Researcher: A methionine ringed by binder side chains marks this site on a bacterial DUF2789 family protein.

The target sequence is: MITTEPTMTNLFLQLGLEESPDAITRFIHTHQLGAGVQVADAPFWNDAQRQFLAEQLKADAPWAMVVDQFNEALHADAVERRTEAEVPGSAEAVPTR

The starting minibinder is: DEERRAFIRWLEDFIRRFRRRLRIIEAELRAIEEEMRGGGRASRERREEARRRKRFYREMAPYYERLLPLYERELRELEAEQ

Structure prediction before any mutation:
């Protein structure tokens, strides 16, 4: 029996955050991280949230893969700024949309 | 220049983690396939769970496979700029 599927919605529920699609999108857009700041090290987590994220990344479980996607989403602006330094027509940039 | 080095470290961490994730996905898929081959009489619930785990890993592998070479190239380009 699956009690919790590893999804972004359920990740937000585990973190105690509002998990509606609009809330997830808003959180990601308003909490972008700079390069070199991993999701588990972000300044806006309390200790329990930070530990949960760090444990999932270390565990190499399906949840770690959802956290990887969350981490990448939180770095979309940083990645886009770097790849846009080269003209966008290169087509090899990693699209985040 | 410090921004550049921070971005390089971030890319190195991403690449290392993504390589490890792919190795785990490959190992898990092999283990699931062996479980399904050898256990055709396993309970219905166990077989369904194995299929769900297999689908999850099969869906996640392309995510890492597409992104990893792009980040590896970006890292090489940043290192060459020095």
């Amino acid at each position: 029996m699956i009690t919790t599927e590893p999804t972004m919605t359920n990740l937000f529920l585990q973190l105690g955050l509002e998990e509606s699609p609009d809330a997830i999108t808003r959180f990601i857009h308003t909490h972008q991280l700079g390069a070199g700041v991993q999701v588990a090290d972000a300044p806006f987590w309390n200790d329990a949230q930070r530990q949960f994220l760090a444990e999932q990344l270390k565990a190499d479980a399906p949840w770690a893969m959802v956290v990887d996607q969350f981490n990448e989403a939180l770095h979309a602006d940083a990645v886009e700024r770097r790849t846009e330094a080269e003209v966008p027509g290169s087509a090899e940039a990693v699209p985040t949309r | 220049d410090e921004e550049r080095r921070a971005f390089i470290r971030w890319l190195e961490d991403f690449i290392r983690r993504f390589r490890r994730r792919l190795r785990i996905i490959e190992a898990e898929l092999r283990a699931i396939e062996e479980e399904m081959r050898g256990g055709g009489r396993a309970s219905r619930e166990r077989r369904e769970e194995a299929r769900r785990r297999k689908r999850f890993y099969r869906e996640m592998a392309p995510y890492y496979e597409r992104l990893l070479p792009l980040y590896e190239r970006e890292l090489r380009e940043l290192e060459a700029e020095q």

How do they meet?

Modeller: The structures and binding effects here are all computed predictions, not experimental findings. Binder helix 1, including positions 7 to 25, and helix 2, including 56 to 79, surround target M65 and hydrogen bond to the target's acidic D68 and E72. Each variant is compared with the baseline, the best design so far.

Researcher: What do the binder substitutions R20Y, F56L and Y63Q do?

Modeller: They are predicted to destabilize the complex greatly. R20 originally pairs with target D60, F56 covers target P6, P62 and M65, and Y63 hydrogen bonds to target E72. No reliable pose emerges to show what replaces these contacts.

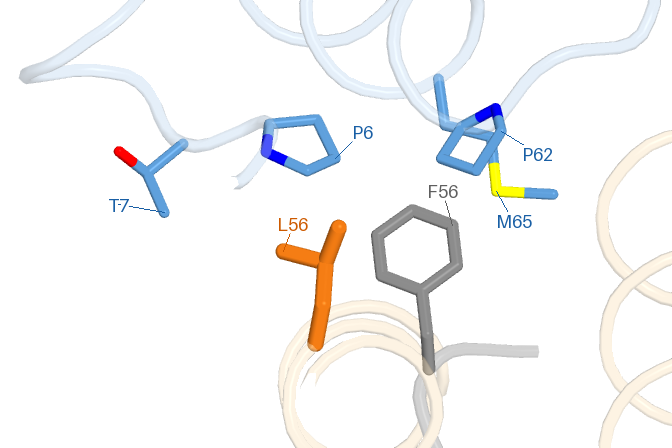
F56L near target P6, T7, P62 and M65, with the old side chain gray, the new orange and the target blue. In every panel, a dashed line is a polar contact in that particular model; the description keeps to bonds found in a majority of the models.

Researcher: And F18Y with Y63M?

Modeller: This pair is predicted to stabilize the complex greatly and becomes the baseline. F18 only grazes target D68, whereas Y18 packs there and hydrogen bonds to target E72. M63 gives up its predecessor's bond to that glutamate but adds packing on target D68. The hydroxyl may be better placed on helix 1.

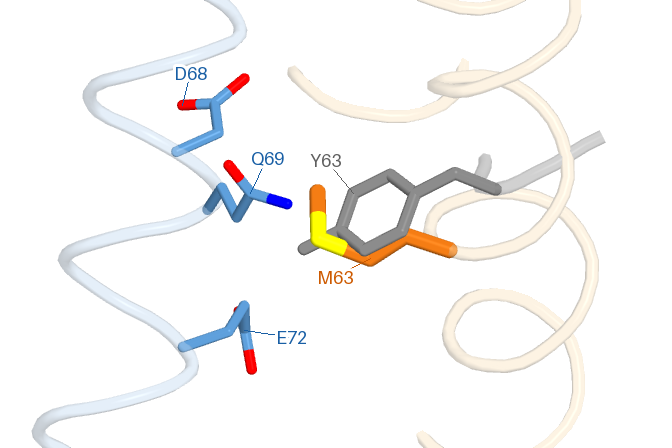
Y63M beside target D68, Q69 and E72.

Researcher: What about F14L, Y71H and E74A?

Modeller: They are predicted to stabilize the complex and are carried forward. H71 keeps the hydrogen bond to target E72 and adds one to target R82, plausibly because histidine can both donate and accept. A74 packs against that arginine instead of forming a salt bridge, while L14 leaves target Q38.

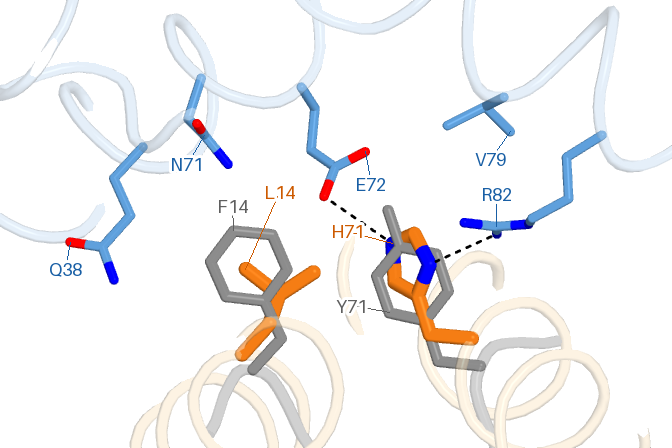
Y71H and F14L with target Q38, N71, E72, V79 and R82.

Researcher: R17N, R21K and A74Q?

Modeller: Strong destabilization is predicted. N17 reduces a salt bridge with target D68 to a hydrogen bond. K21 keeps its own bridge but loses target M65 and the target L57 backbone, so charge alone seems insufficient. Q74 moves from target R82 to T83.

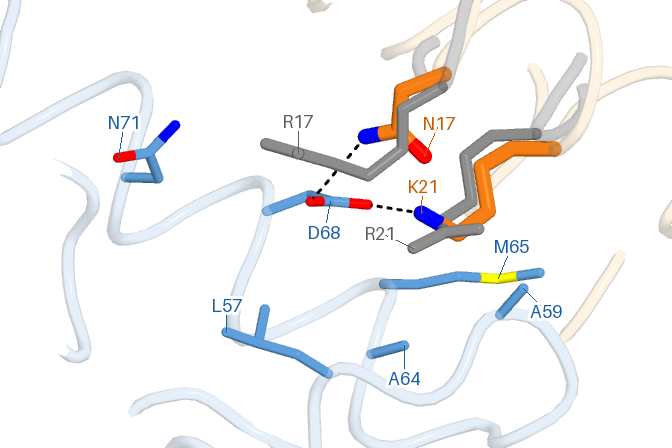
R21K and R17N near target L57, A64, M65 and D68.

Researcher: How do Y18H and R21I fare?

Modeller: The complex is predicted to be much less stable. H18 still bonds to target E72 but loses the tyrosine's packing. I21 retains target M65, without arginine's polar links to target L57 and D68.

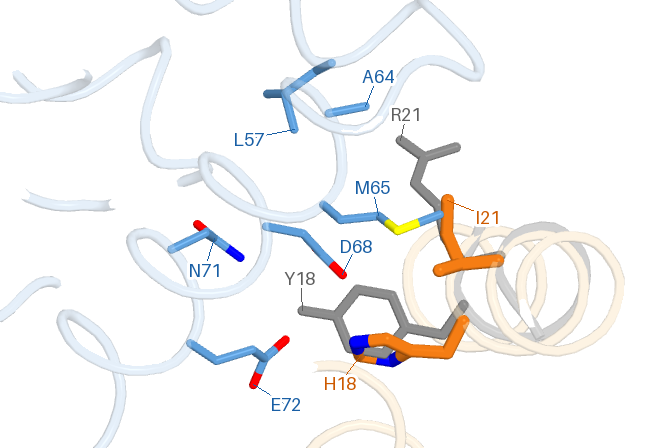
R21I and Y18H near target L57, M65, D68 and E72.

Researcher: R21M with M63Q?

Modeller: Predicted stability is about unchanged, so the baseline stays. M21 rests on target M65, and Q63 keeps target Q69 but loses D68. Binder R17 takes over the bond to target L57, though that also happens with isoleucine at 21 and cannot alone explain the tolerance.

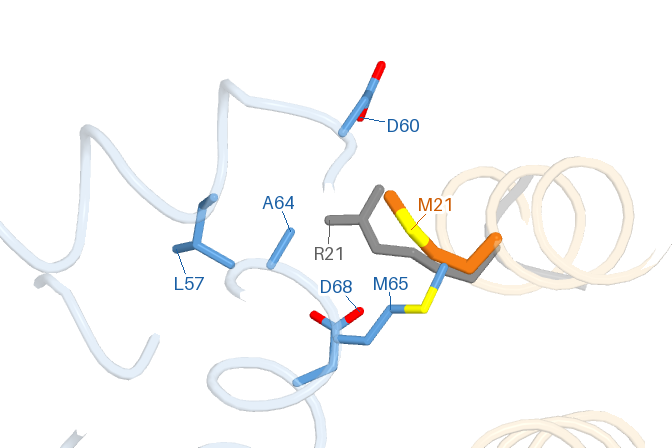
R21M among target L57, D60, A64, M65 and D68.

Researcher: What of R17L, L70P and E77P?

Modeller: They are predicted to destabilize the complex severely. Leucine cannot keep the salt bridge to target D68, and the prolines drop contacts with target T83 and E86. Lacking a backbone amide hydrogen, proline may also disrupt helix 2.

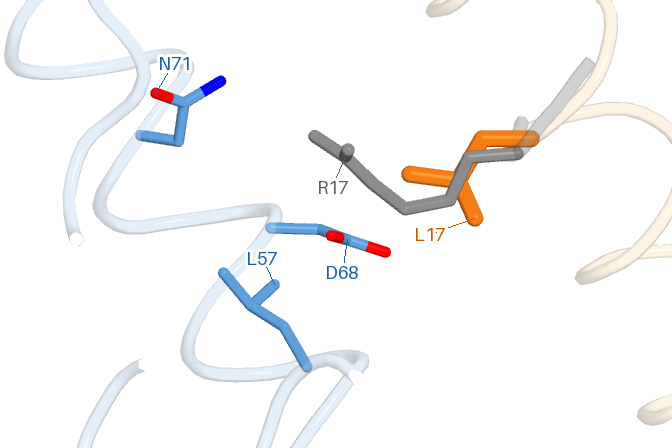
R17L beside target L57, D68 and N71.

Researcher: Y64W, L67F and E77R?

Modeller: A large destabilization is predicted, with no dependable pose. In the baseline, Y64 packs against target M65 and hydrogen bonds to target D68, while L67 and E77 meet target E72 and E86, respectively. The bulkier rings may fit poorly.

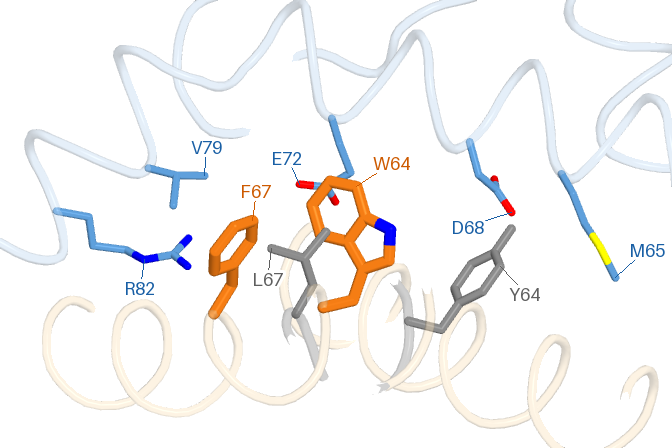
Y64W and L67F overlaid on the baseline pose, near target M65, D68, E72 and V79.

Researcher: And R21W, M60V and H71Q?

Modeller: These are predicted to destabilize the complex sharply. W21 makes broad contact with target D60, A64, M65 and D68, but the shorter V60 hardly reaches target M65, and Q71 loses the hydrogen bonds to target E72 and R82.

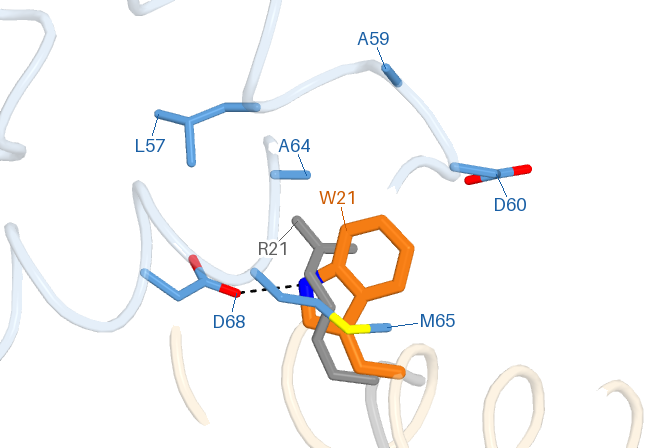
R21W among target D60, A64, M65 and D68.

Researcher: What happens with F7V, Y57D and H71K?

Modeller: Predicted stability falls steeply, and the pose is uncertain. The substitutions remove F7's ring from target A35, G36 and R82, Y57's from target M65, and the histidine linking target E72 and R82. Aspartate probably suits the methionine's nonpolar surface poorly.

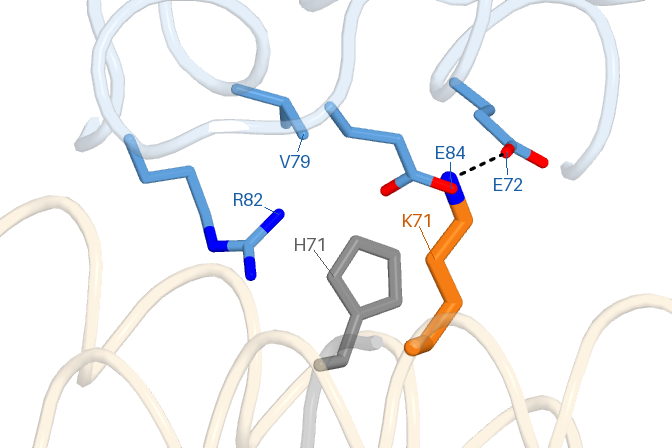
H71K near target E72, V79, R82 and E84.

Researcher: L14Y with R21L?

Modeller: The pair is predicted to destabilize the complex greatly. Y14 gains a hydrogen bond to target N71, but L21 only brushes target M65 and D68, which arginine engages directly. Binder W10 also loses target H75.

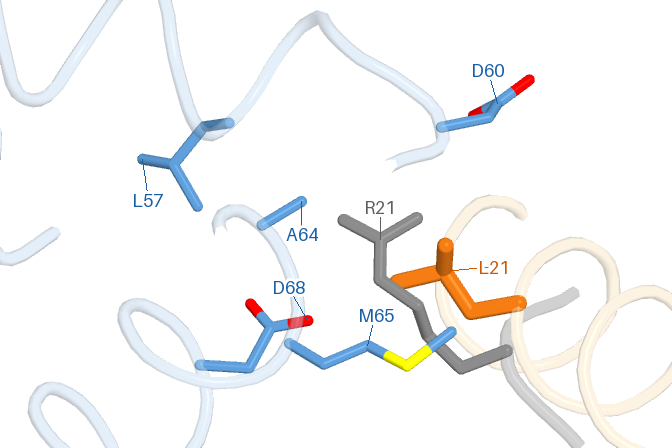
R21L among target L57, D60, A64, M65 and D68.

Researcher: And R21L alongside W10F and H71Y?

Modeller: Major destabilization is predicted. The replaced residues span the site: W10 against target G36, Q38 and H75, R21 at target D68, and H71 between target E72 and R82. Without a trustworthy pose, the cause stays unclear.

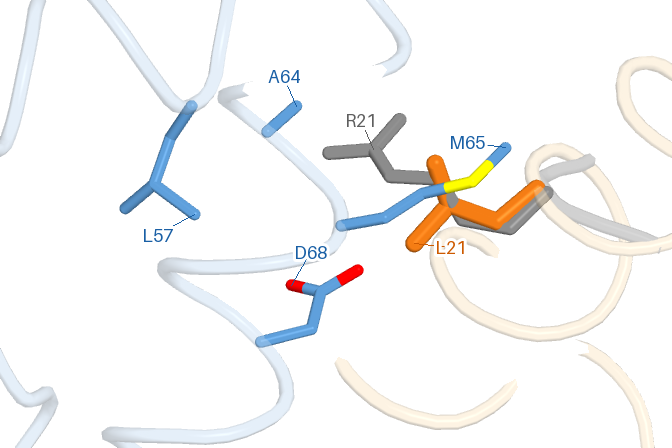
R21L overlaid on the baseline pose, with target L57, A64, M65 and D68.

Researcher: F7E, R21M and M63F?

Modeller: They are predicted to leave stability roughly level and are not kept. E7 swaps packing on target R82 for a salt bridge, and F63 adds target E72. M21 keeps target M65 while binder R17 again picks up target L57.

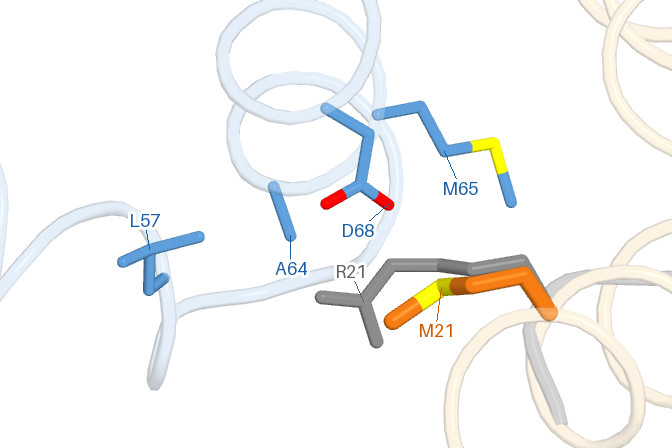
R21M beside target L57, A64, M65 and D68.

Researcher: What about F56H and E77D?

Modeller: They are predicted to destabilize the complex. The more polar H56 retains target P6 and P62 but loses M65 and V66. D77 stops packing on target E86 yet remains near its like charge.

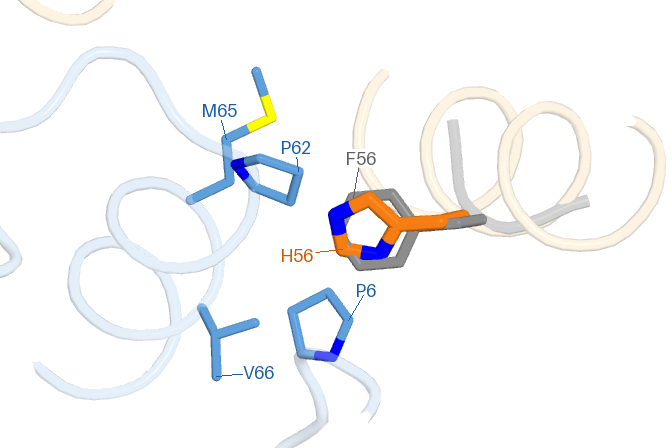
F56H with target P6, P62, M65 and V66.

Researcher: L14Q, Y64I and R73G?

Modeller: The predicted destabilization is large, and the binder cannot be placed reliably. L14 and R73 have little target contact to lose, so likelier causes are removing Y64's bond to target D68 or loosening the helix with glycine.

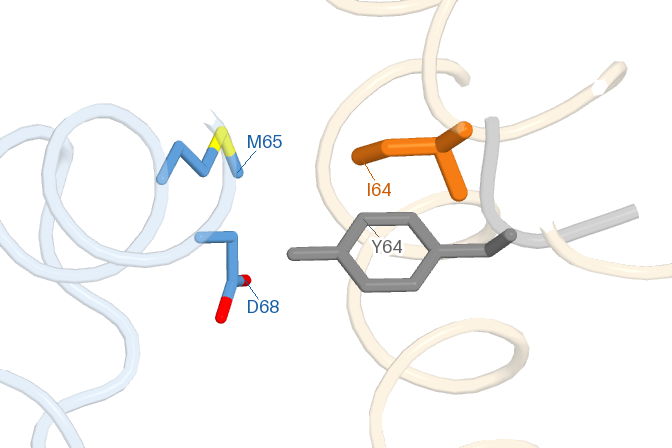
Y64I beside target M65 and D68.

Researcher: How about L11Y, L14K and L70K?

Modeller: This variant is predicted to destabilize the complex. K14 gains a salt bridge to target E72, but Y11 finds no lasting partner and K70 loses leucine's packing on target T83. Binder H71 and A74 both release target R82.

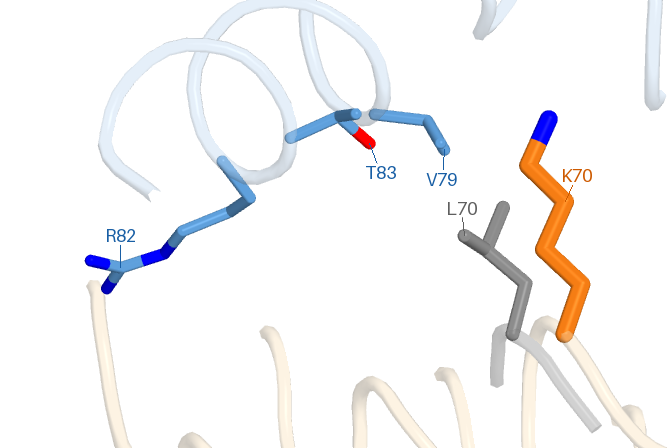
L70K near target V79, R82 and T83.

Researcher: L67H with H71Y?

Modeller: A less stable complex is predicted. Both new residues pack against and hydrogen bond to target E72, but binder positions 71 and 74 lose target R82. Extra bonding to the glutamate apparently does not compensate.

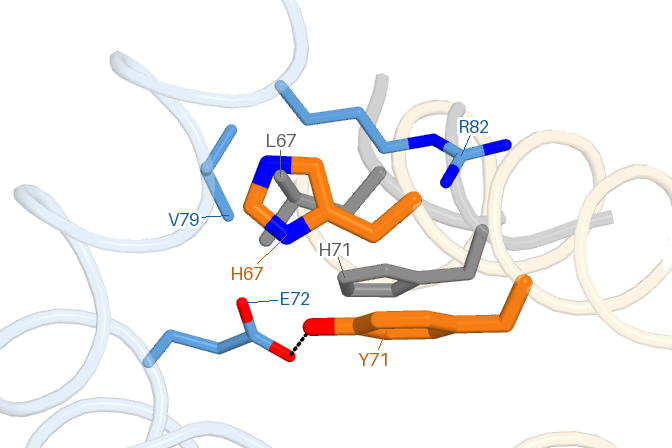
H71Y and L67H with target E72, V79 and R82.

Researcher: R17L with F56V?

Modeller: Together they are predicted to destabilize the complex strongly. L17 forfeits the salt bridge to target D68, and V56, probably too short, no longer reaches target M65 and V66.

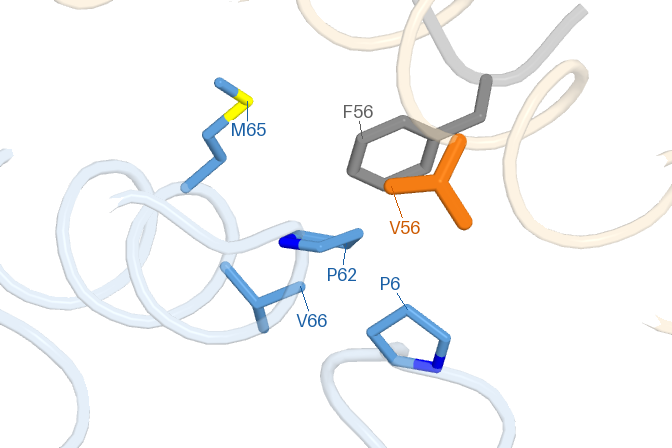
F56V with target P6, P62, M65 and V66.

Researcher: And R21M, L67Y and E79R?

Modeller: They are predicted to stabilize the complex and are kept. Y67 extends leucine's packing from target E72 to V79. M21 holds target M65, with binder R17 bonding to target L57. R79 makes no lasting contact, though binder R73 now pairs with target E86. The tyrosine's reach may help, but no variant isolates it.

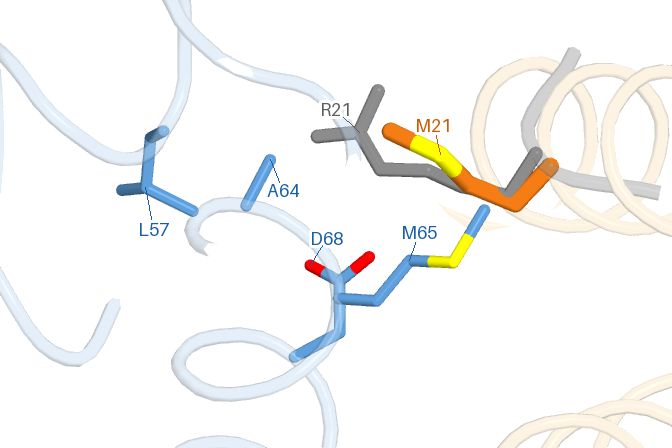
R21M near target L57, A64, M65 and D68.

Researcher: Which design is best overall?

Modeller: That one, carrying F14L, F18Y, R21M, Y63M, L67Y, Y71H, E74A and E79R. Its complex is predicted to be far more stable than the starting one, with a confidently modelled interface.

Its sequence is: DEERRAFIRWLEDLIRRYRRMLRIIEAELRAIEEEMRGGGRASRERREEARRRKRFYREMAPMYERYLPLHERALRELRAEQ

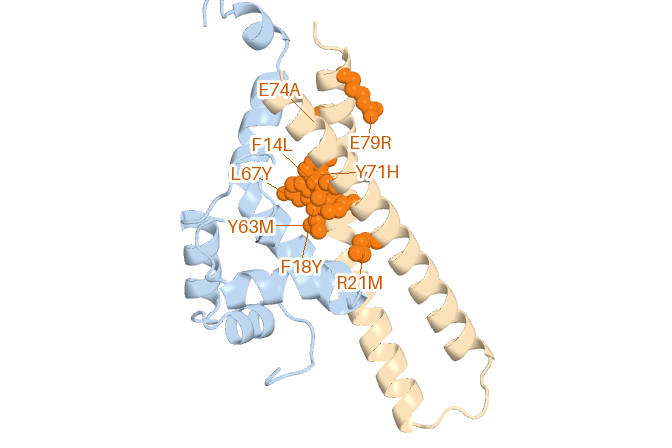
The final complex, with the target pale blue, the binder pale orange and the substituted side chains as orange spheres.

Researcher: What does this target want from a binder?

Modeller: The predictions favor a nonpolar enclosure for target M65, built from binder M21, I24, I25, F56, Y57, M60 and Y64. Target D68 suits binder R17 and Y64, while target E72 suits Y18's hydroxyl and an H71 that also reaches target R82. Binder M63 and Y67 pack alongside, and F7 and W10 cover the target loop around G36.

They disfavor smaller residues at binder position 56, uncharged ones at 17, replacing Y64 or H71, and proline or glycine in helix 2. At 21, only arginine and methionine appear in variants that hold their ground. Because the substitutions come in groups, each of these preferences remains an inference.